Interviewer: What surface of the target does this antibody Fv cover?

Designer: It covers a patch of helices and loops, rich in tyrosine and basic side chains, on a PadR family transcriptional regulator from Faecalibaculum rodentium. All structures and outcomes here are computed rather than measured, with each effect judged from a predicted interface.

Interviewer: The target sequence is: MYENDLPLTESMFYILLALHEPRHGYAITQAVEQMTCSRVKLGAGTLYGALKTMQKKGWIEPCGEAPGSRGKKEYRLTREGSEVFEAETERMKEALKNAERVL

The starting heavy and light chains are: VH: EVKLDETGGGLVQPGRPMKLSCVASGFDFVFAEMNWVRQSPEKGLEWVAQIFLNDDEIETYYSDSVKGRFTISRDDSKSSVYLQMNNLRAEDMGIYYCTSDQLDDQYWGQGTLVTVSA VL: DVVMTQTPLSLPVSLGDQASISCRSSQSLDNSNGKAYVHWYLQKPGQSPKLLIYKVSNRASGVPDRFSGSGSGTDFTLKISRVEAEDLGVYFCSQSTKDSTTFGGGTKLEIK

The predicted pose of the binder on its target:
Amino acid sequence: MYENDLPLTESMFYILLALHEPRHGYAITQAVEQMTCSRVKLGAGTLYGALKTMQKKGWIEPCGEAPGSRGKKEYRLTREGSEVFEAETERMKEALKNAERVL
Amino acid sequence: EVKLDETGGGLVQPGRPMKLSCVASGFDFVFAEMNWVRQSPEKGLEWVAQIFLNDDEIETYYSDSVKGRFTISRDDSKSSVYLQMNNLRAEDMGIYYCTSDQLDDQYWGQGTLVTVSA
Amino acid sequence: DVVMTQTPLSLPVSLGDQASISCRSSQSLDNSNGKAYVHWYLQKPGQSPKLLIYKVSNRASGVPDRFSGSGSGTDFTLKISRVEAEDLGVYFCSQSTKDSTTFGGGTKLEIK
Repeated sequence: MYENDLPLTESMFYILLALHEPRHGYAITQAVEQMTCSRVKLGAGTLYGALKTMQKKGWIEPCGEAPGSRGKKEYRLTREGSEVFEAETERMKEALKNAERVL
Repeated sequence: EVKLDETGGGLVQPGRPMKLSCVASGFDFVFAEMNWVRQSPEKGLEWVAQIFLNDDEIETYYSDSVKGRFTISRDDSKSSVYLQMNNLRAEDMGIYYCTSDQLDDQYWGQGTLVTVSA
Repeated sequence: DVVMTQTPLSLPVSLGDQASISCRSSQSLDNSNGKAYVHWYLQKPGQSPKLLIYKVSNRASGVPDRFSGSGSGTDFTLKISRVEAEDLGVYFCSQSTKDSTTFGGGTKLEIK
């Protein structure tokens, strides 16, 4: 069902991974930076551009506001977002399995 | 290392304006929640104003005591936040701190003194 | 606005004593998504405040484990299990909600 959506950009993949817990934008960048040992650093333009695209695709949705001083907008995965993430993960497993033939 | 460096304080007469500046380094300024907090002997610590990026829009908030008189702003190219203070009153006197909230961390500058005296 | 009432105003101690500081809010700060946004700060003479505890019970980076925070609803407590000379100064609590940030009036921790 998601063949025309794959492969994901690296930014989209890690944003979807970070959104397995609801997060606001800055929290997404910090989670991605942490899990990639600072290899993937998302600037505001890249982040919010990707969030807008994925929201239009129905993969993420707003889900309230972060607790705190001013309540930043948070996002969460939809069912479709979880499914496309799983499809990308399976695509990467297949690629790795094939690459192991020569490694 | 995070560094916040406030400037612009000094002596000002009641009713006159003053502009504070805070230059920041050591963190991703665009995403930070930036605040001005003031401290006086009479009122202790008081939050004054906040500016931050929410989604893709800059939002500002003010305490009721300064609303309409103070304006917070920022310049991302200079990693700087500003506080324009108009119509200063005696009750605005104090040490003004620039602060940065970053997820689970919070940093404070050393402060700049604002004295309001005839 | 939420009022934070801090007690005591002054807390004389001997080094090595346990210390306990209380903040009470004028309304419940309970948060369905986690801990309330109640924070604790230490201000040493001539310095700006520094964060000790965030979201009720989490120690900020570099803060020794002799500092602990607890509480819920309207009642919040900072404890120092064994006071050291470097712990002397004025302690503040704060709360943040969607609409406000307010601070307690401070507690001076000082030698008897």

Numbering runs sequentially along each chain. What happens with D to R at heavy position 56, together with D to E at light position 99?

Designer: Heavy D56 rests against target Y48 and forms a salt bridge with target K52, while light D99 only grazes target S69 and R70. The mutant scores far below the starting design, which stays. There is no reliable pose to inspect. Arginine may repel target K52, but the effects of the edits cannot be separated.

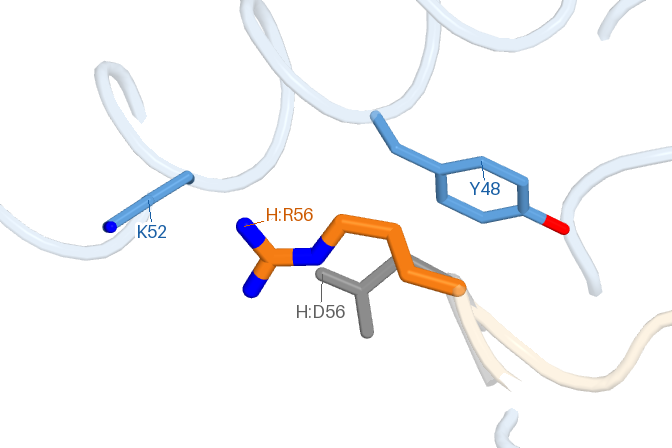
D to R at heavy position 56, with the old side chain gray, the new one orange, and target Y48 and K52 blue. Each close-up shows one of several predicted models, with close polar atoms joined by dashes; only those that persist from model to model count as bonds in the text.

Interviewer: What about N to D at heavy position 54?

Designer: The asparagine lies against target K72 and hydrogen bonds to the backbone of target K73. Predicted binding is stronger, making this the best design so far. Aspartate keeps the same contacts, so the gain probably comes from placing a negative charge beside these lysines with little change in shape.

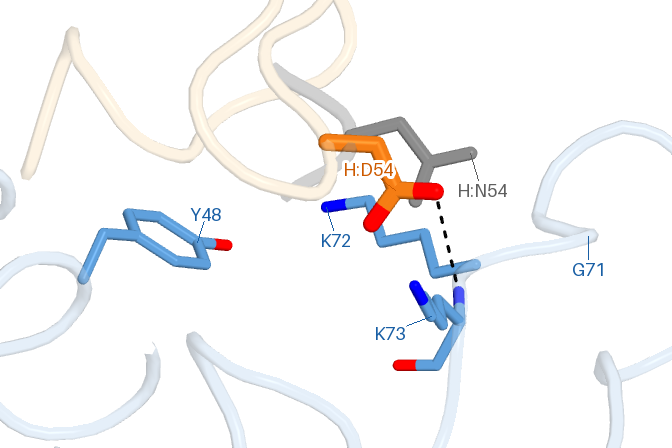
N to D at heavy position 54, with target Y48, G71, K72 and K73.

Interviewer: And L to W at heavy position 53?

Designer: The leucine sits against target Y48. The calculation strongly disfavors this edit, so leucine stays. No dependable pose emerges to explain why, though the indole ring may simply be too large for the space.

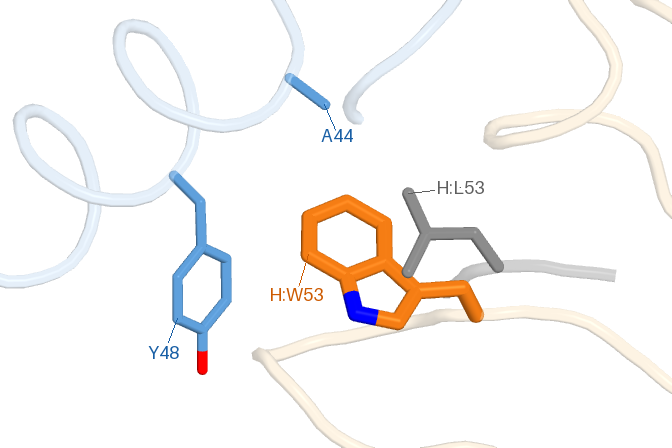
L to W at heavy position 53, with target A44 and Y48.

Interviewer: How does D to R at heavy position 28 fare, paired with S to L at light position 96?

Designer: Heavy D28 hardly reaches target Y26, and light S96 rests on target S69. This mutant scores above the best design so far, and both edits carry forward. Heavy R28 forms a salt bridge with target E33, lies along target K41 and hydrogen bonds to the backbone of target L42. Light L96 only skims target G68 through R70, while light T101 gains a hydrogen bond to target R70. The long reach of the new arginine plausibly helps, but neither edit is tested alone.

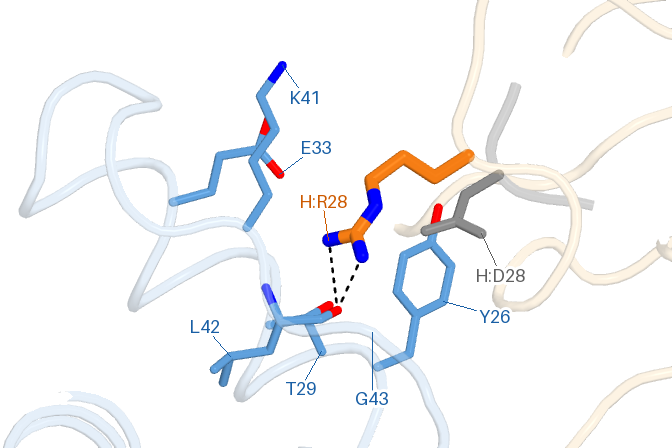
D to R at heavy position 28, with target Y26, E33, K41 and L42.

Interviewer: What of F to D at heavy position 52, with L to F at light position 96?

Designer: Heavy F52 leans on target R70 and K72, and light L96 has just that faint contact with the same loop. Predicted binding is much weaker, and neither edit is kept. Heavy D52 makes a salt bridge with target K72, and the heavy L53 backbone gains a hydrogen bond to that lysine. However, the ring's packing is gone, as is the hydrogen bond from the heavy D55 backbone to target Y48. Light F96 merely brushes target G68. Either edit could be responsible.

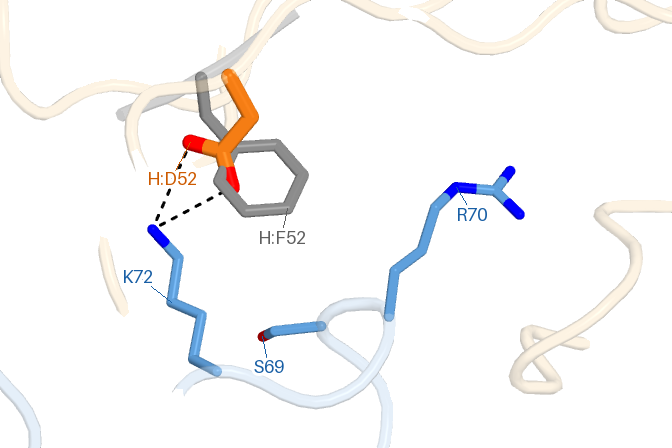
F to D at heavy position 52, with target S69, R70 and K72.

Interviewer: And D to F at heavy position 56?

Designer: In the best design so far, this aspartate contacts target Y48. The mutant scores far below that design and is dropped. Phenylalanine also touches target Y48, so the contacts don't explain the loss. A negative charge near target K52 may matter even without a steady salt bridge.

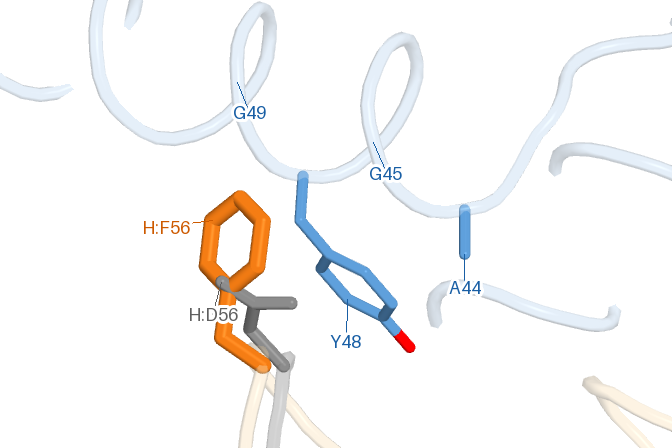
D to F at heavy position 56, with target A44, G45, Y48 and G49.

Interviewer: What does D to F at heavy position 54 do?

Designer: The aspartate touches target K72 and hydrogen bonds to the target K73 backbone. The edit is heavily disfavored by the calculation, so aspartate remains. The ring lies against both lysines but loses the hydrogen bond. Neighboring heavy D55 also loses its packing and salt bridge with target K73 and its backbone hydrogen bond to target Y48. A bulky, uncharged group seems to unsettle this polar network.

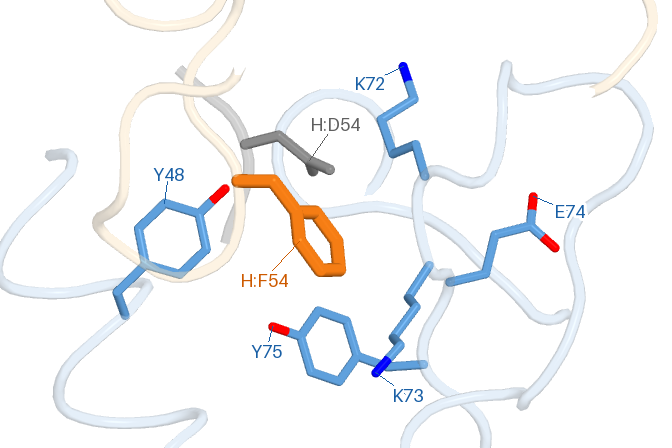
D to F at heavy position 54, with target Y48, K72, K73 and Y75.

Interviewer: How about D to Q at heavy position 55?

Designer: Heavy D55 meets target K73 through packing and a salt bridge, and hydrogen bonds to target Y75 and, through its own backbone, target Y48. Predicted binding is weaker, and the edit is set aside. Glutamine retains only the packing against target K73, which suggests that the short, charged carboxylate holds the arrangement together.

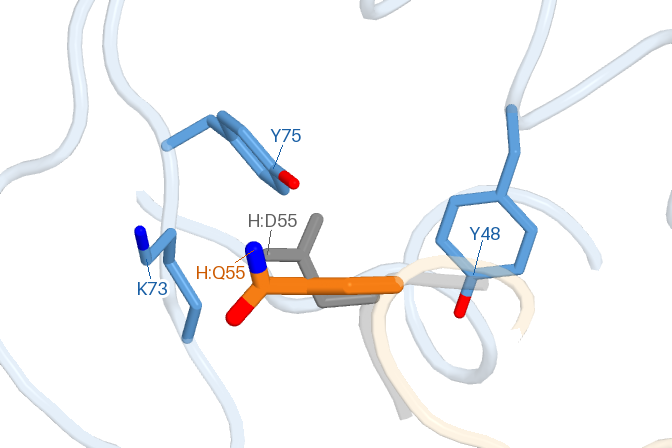
D to Q at heavy position 55, with target Y48, K73 and Y75.

Interviewer: What if F to D at heavy position 52 comes alone?

Designer: That again removes the ring lying against target R70 and K72. It scores below the best design so far, so phenylalanine stays. The salt bridge to target K72 appears, but heavy Q50 loses its hydrogen bond to target R70, and heavy D55 its backbone bond to target Y48. Charge pairing apparently cannot replace a ring supporting those long side chains. The earlier paired mutant falls further, suggesting that light F96 adds its own cost there.

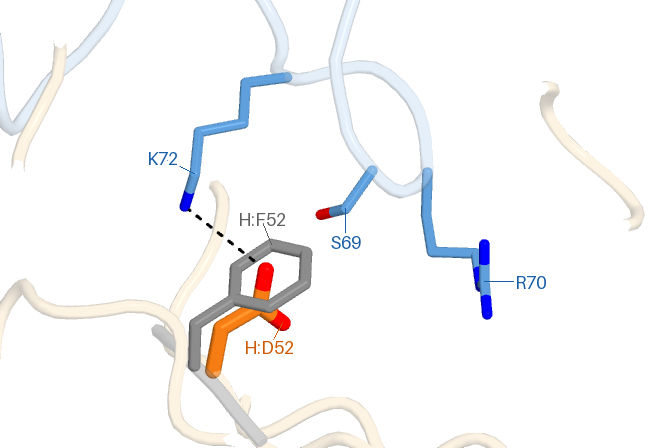
F to D at heavy position 52, with target S69, R70 and K72.

Interviewer: And Q to V at heavy position 102?

Designer: This CDR-H3 glutamine makes only glancing contact with target Y26. Predicted binding becomes far weaker, and the edit is discarded. Valine settles against target Y26, and light L96 gains contact with target G68, so the contacts offer no explanation. Perhaps a branched, nonpolar residue suits the antibody loop poorly.

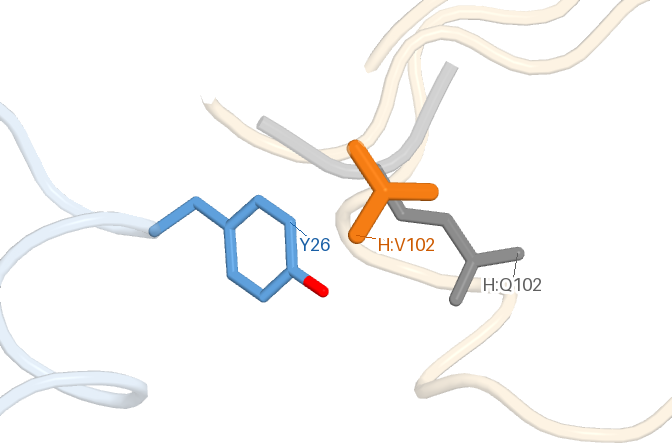
Q to V at heavy position 102, with target Y26.

Interviewer: What about Y to Q at light position 37?

Designer: The tyrosine hydrogen bonds to the backbone of target P67 and rests on target G68. The mutant scores about level with the best design so far, which is retained. Glutamine keeps only the target G68 contact, so the ring and its hydrogen bond appear to bring little net benefit.

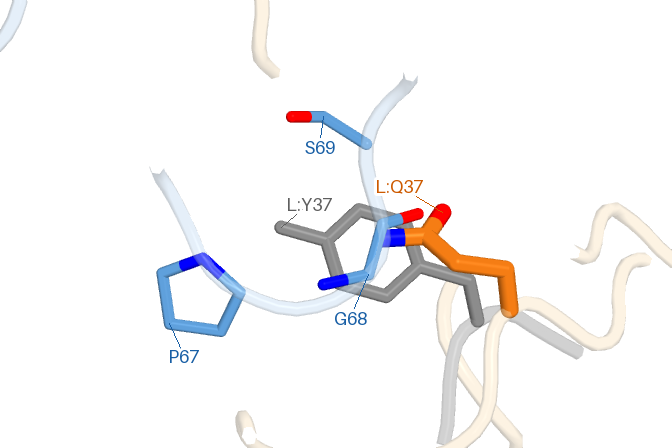
Y to Q at light position 37, with target P67, G68 and S69.

Interviewer: How does Q to S at heavy position 50 fare?

Designer: The glutamine hydrogen bonds to target R70. The calculation favors this edit, and it carries forward. Serine keeps that bond, while target R70 gains a salt bridge with heavy E33 and hydrogen bonds to the backbones of light T97 and S100. The smaller side chain probably lets the arginine settle between the heavy and light chains.

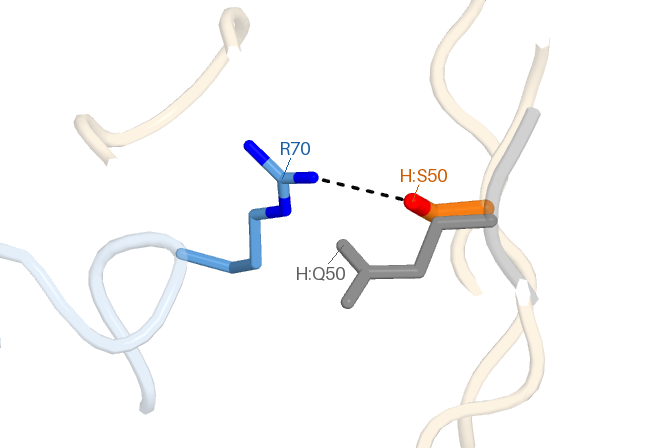
Q to S at heavy position 50, with target R70.

Interviewer: And S to W at heavy position 50, with D to A at heavy position 101?

Designer: Heavy S50 hydrogen bonds to target R70, and heavy D101 scarcely meets target Y26. This mutant scores far below the best design so far, and both edits are dropped. Tryptophan presses against target R70 without the hydrogen bond, and alanine makes no lasting target contact. Heavy E33 switches its salt bridge from target R70 to K72, heavy F52 loses target R70, and heavy R28 loses target K41. Crowding around target R70 is a likely cause, though the alanine may contribute.

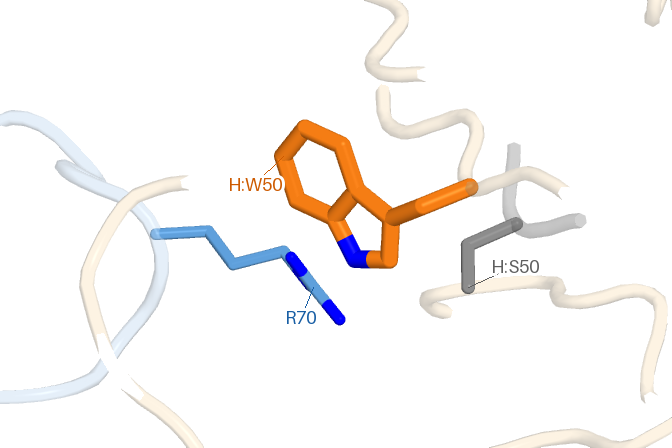
S to W at heavy position 50, with target R70.

Interviewer: What happens with D to V at heavy position 56?

Designer: The aspartate still lies against target Y48. Valine is strongly disfavored by the calculation and is not kept. It preserves that contact, and heavy L103 gains one with target A27. Heavy D55 now leans on target Y48, but loses its backbone hydrogen bond there and its packing against target K73. Every replacement tried at heavy position 56 removes the negative charge, which may be the shared problem.

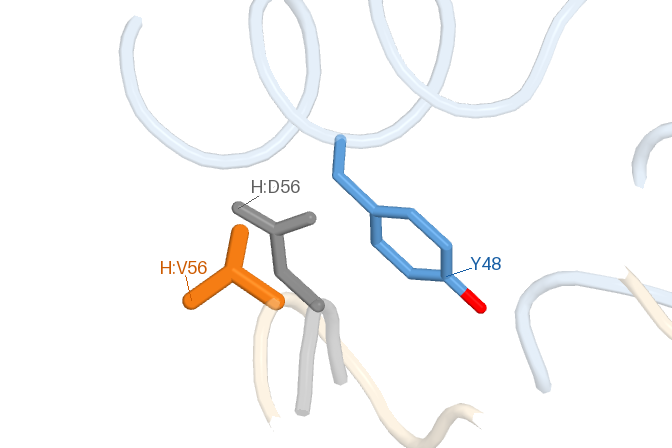
D to V at heavy position 56, with target Y48.

Interviewer: And Y to A at light position 37?

Designer: At this stage the tyrosine rests on target G68 and S69. Predicted binding is stronger, and the edit is kept. Alanine still touches target G68. Elsewhere, heavy E33 adds a salt bridge with target K72, heavy S50 fits against target R70, and light K98 reaches target G71. Since glutamine here makes little difference, a much smaller side chain may be what lets the target loop seat more closely.

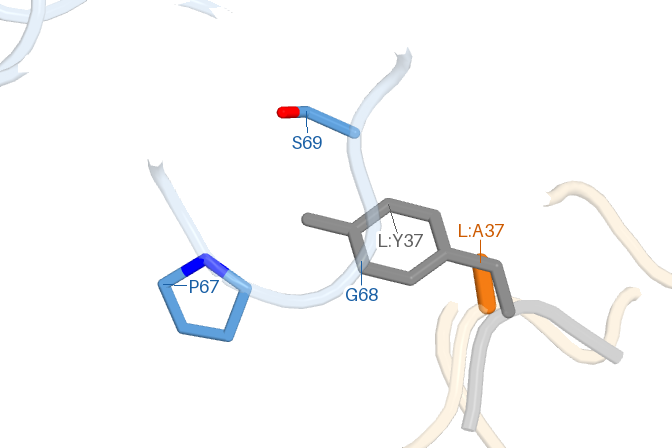
Y to A at light position 37, with target P67, G68 and S69.

Interviewer: Which design is the best overall?

Designer: That mutant is. It combines heavy R28, S50 and D54 with light A37 and L96, scores far above the start, and has a confidently predicted interface.

Its sequences are: VH: EVKLDETGGGLVQPGRPMKLSCVASGFRFVFAEMNWVRQSPEKGLEWVASIFLDDDEIETYYSDSVKGRFTISRDDSKSSVYLQMNNLRAEDMGIYYCTSDQLDDQYWGQGTLVTVSA VL: DVVMTQTPLSLPVSLGDQASISCRSSQSLDNSNGKAAVHWYLQKPGQSPKLLIYKVSNRASGVPDRFSGSGSGTDFTLKISRVEAEDLGVYFCSQLTKDSTTFGGGTKLEIK

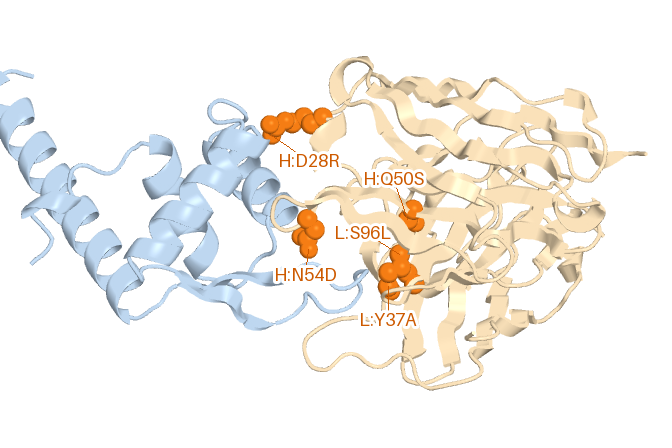
The whole final complex, with the target pale blue, the binder pale orange, and side chains that differ from the start as orange spheres.

Interviewer: So what does this target want from a binder?

Designer: The predictions favor an acidic CDR-H2, with aspartates at heavy positions 54, 55 and 56 facing target K72, K73 and K52. They also favor a ring at heavy position 52 against target R70 and K72, and room for that target loop, with a small polar residue at heavy position 50 and a small one at light position 37. Target R70 can then reach heavy E33 and the light CDR-L3 backbone.

On the helical side, heavy F31 and L103 cover target Y26 in the model, though no edit tests them. Heavy R28 reaches target E33 and is favored together with light L96.

The predictions argue against removing the CDR-H2 negative charges, placing large rings at heavy positions 53 or 54, and putting valine at heavy position 102. Rings at heavy position 50 and light position 96 also look unfavorable, though that evidence comes from paired edits. A new salt bridge is not enough on its own when it costs the packing and hydrogen bonds around it.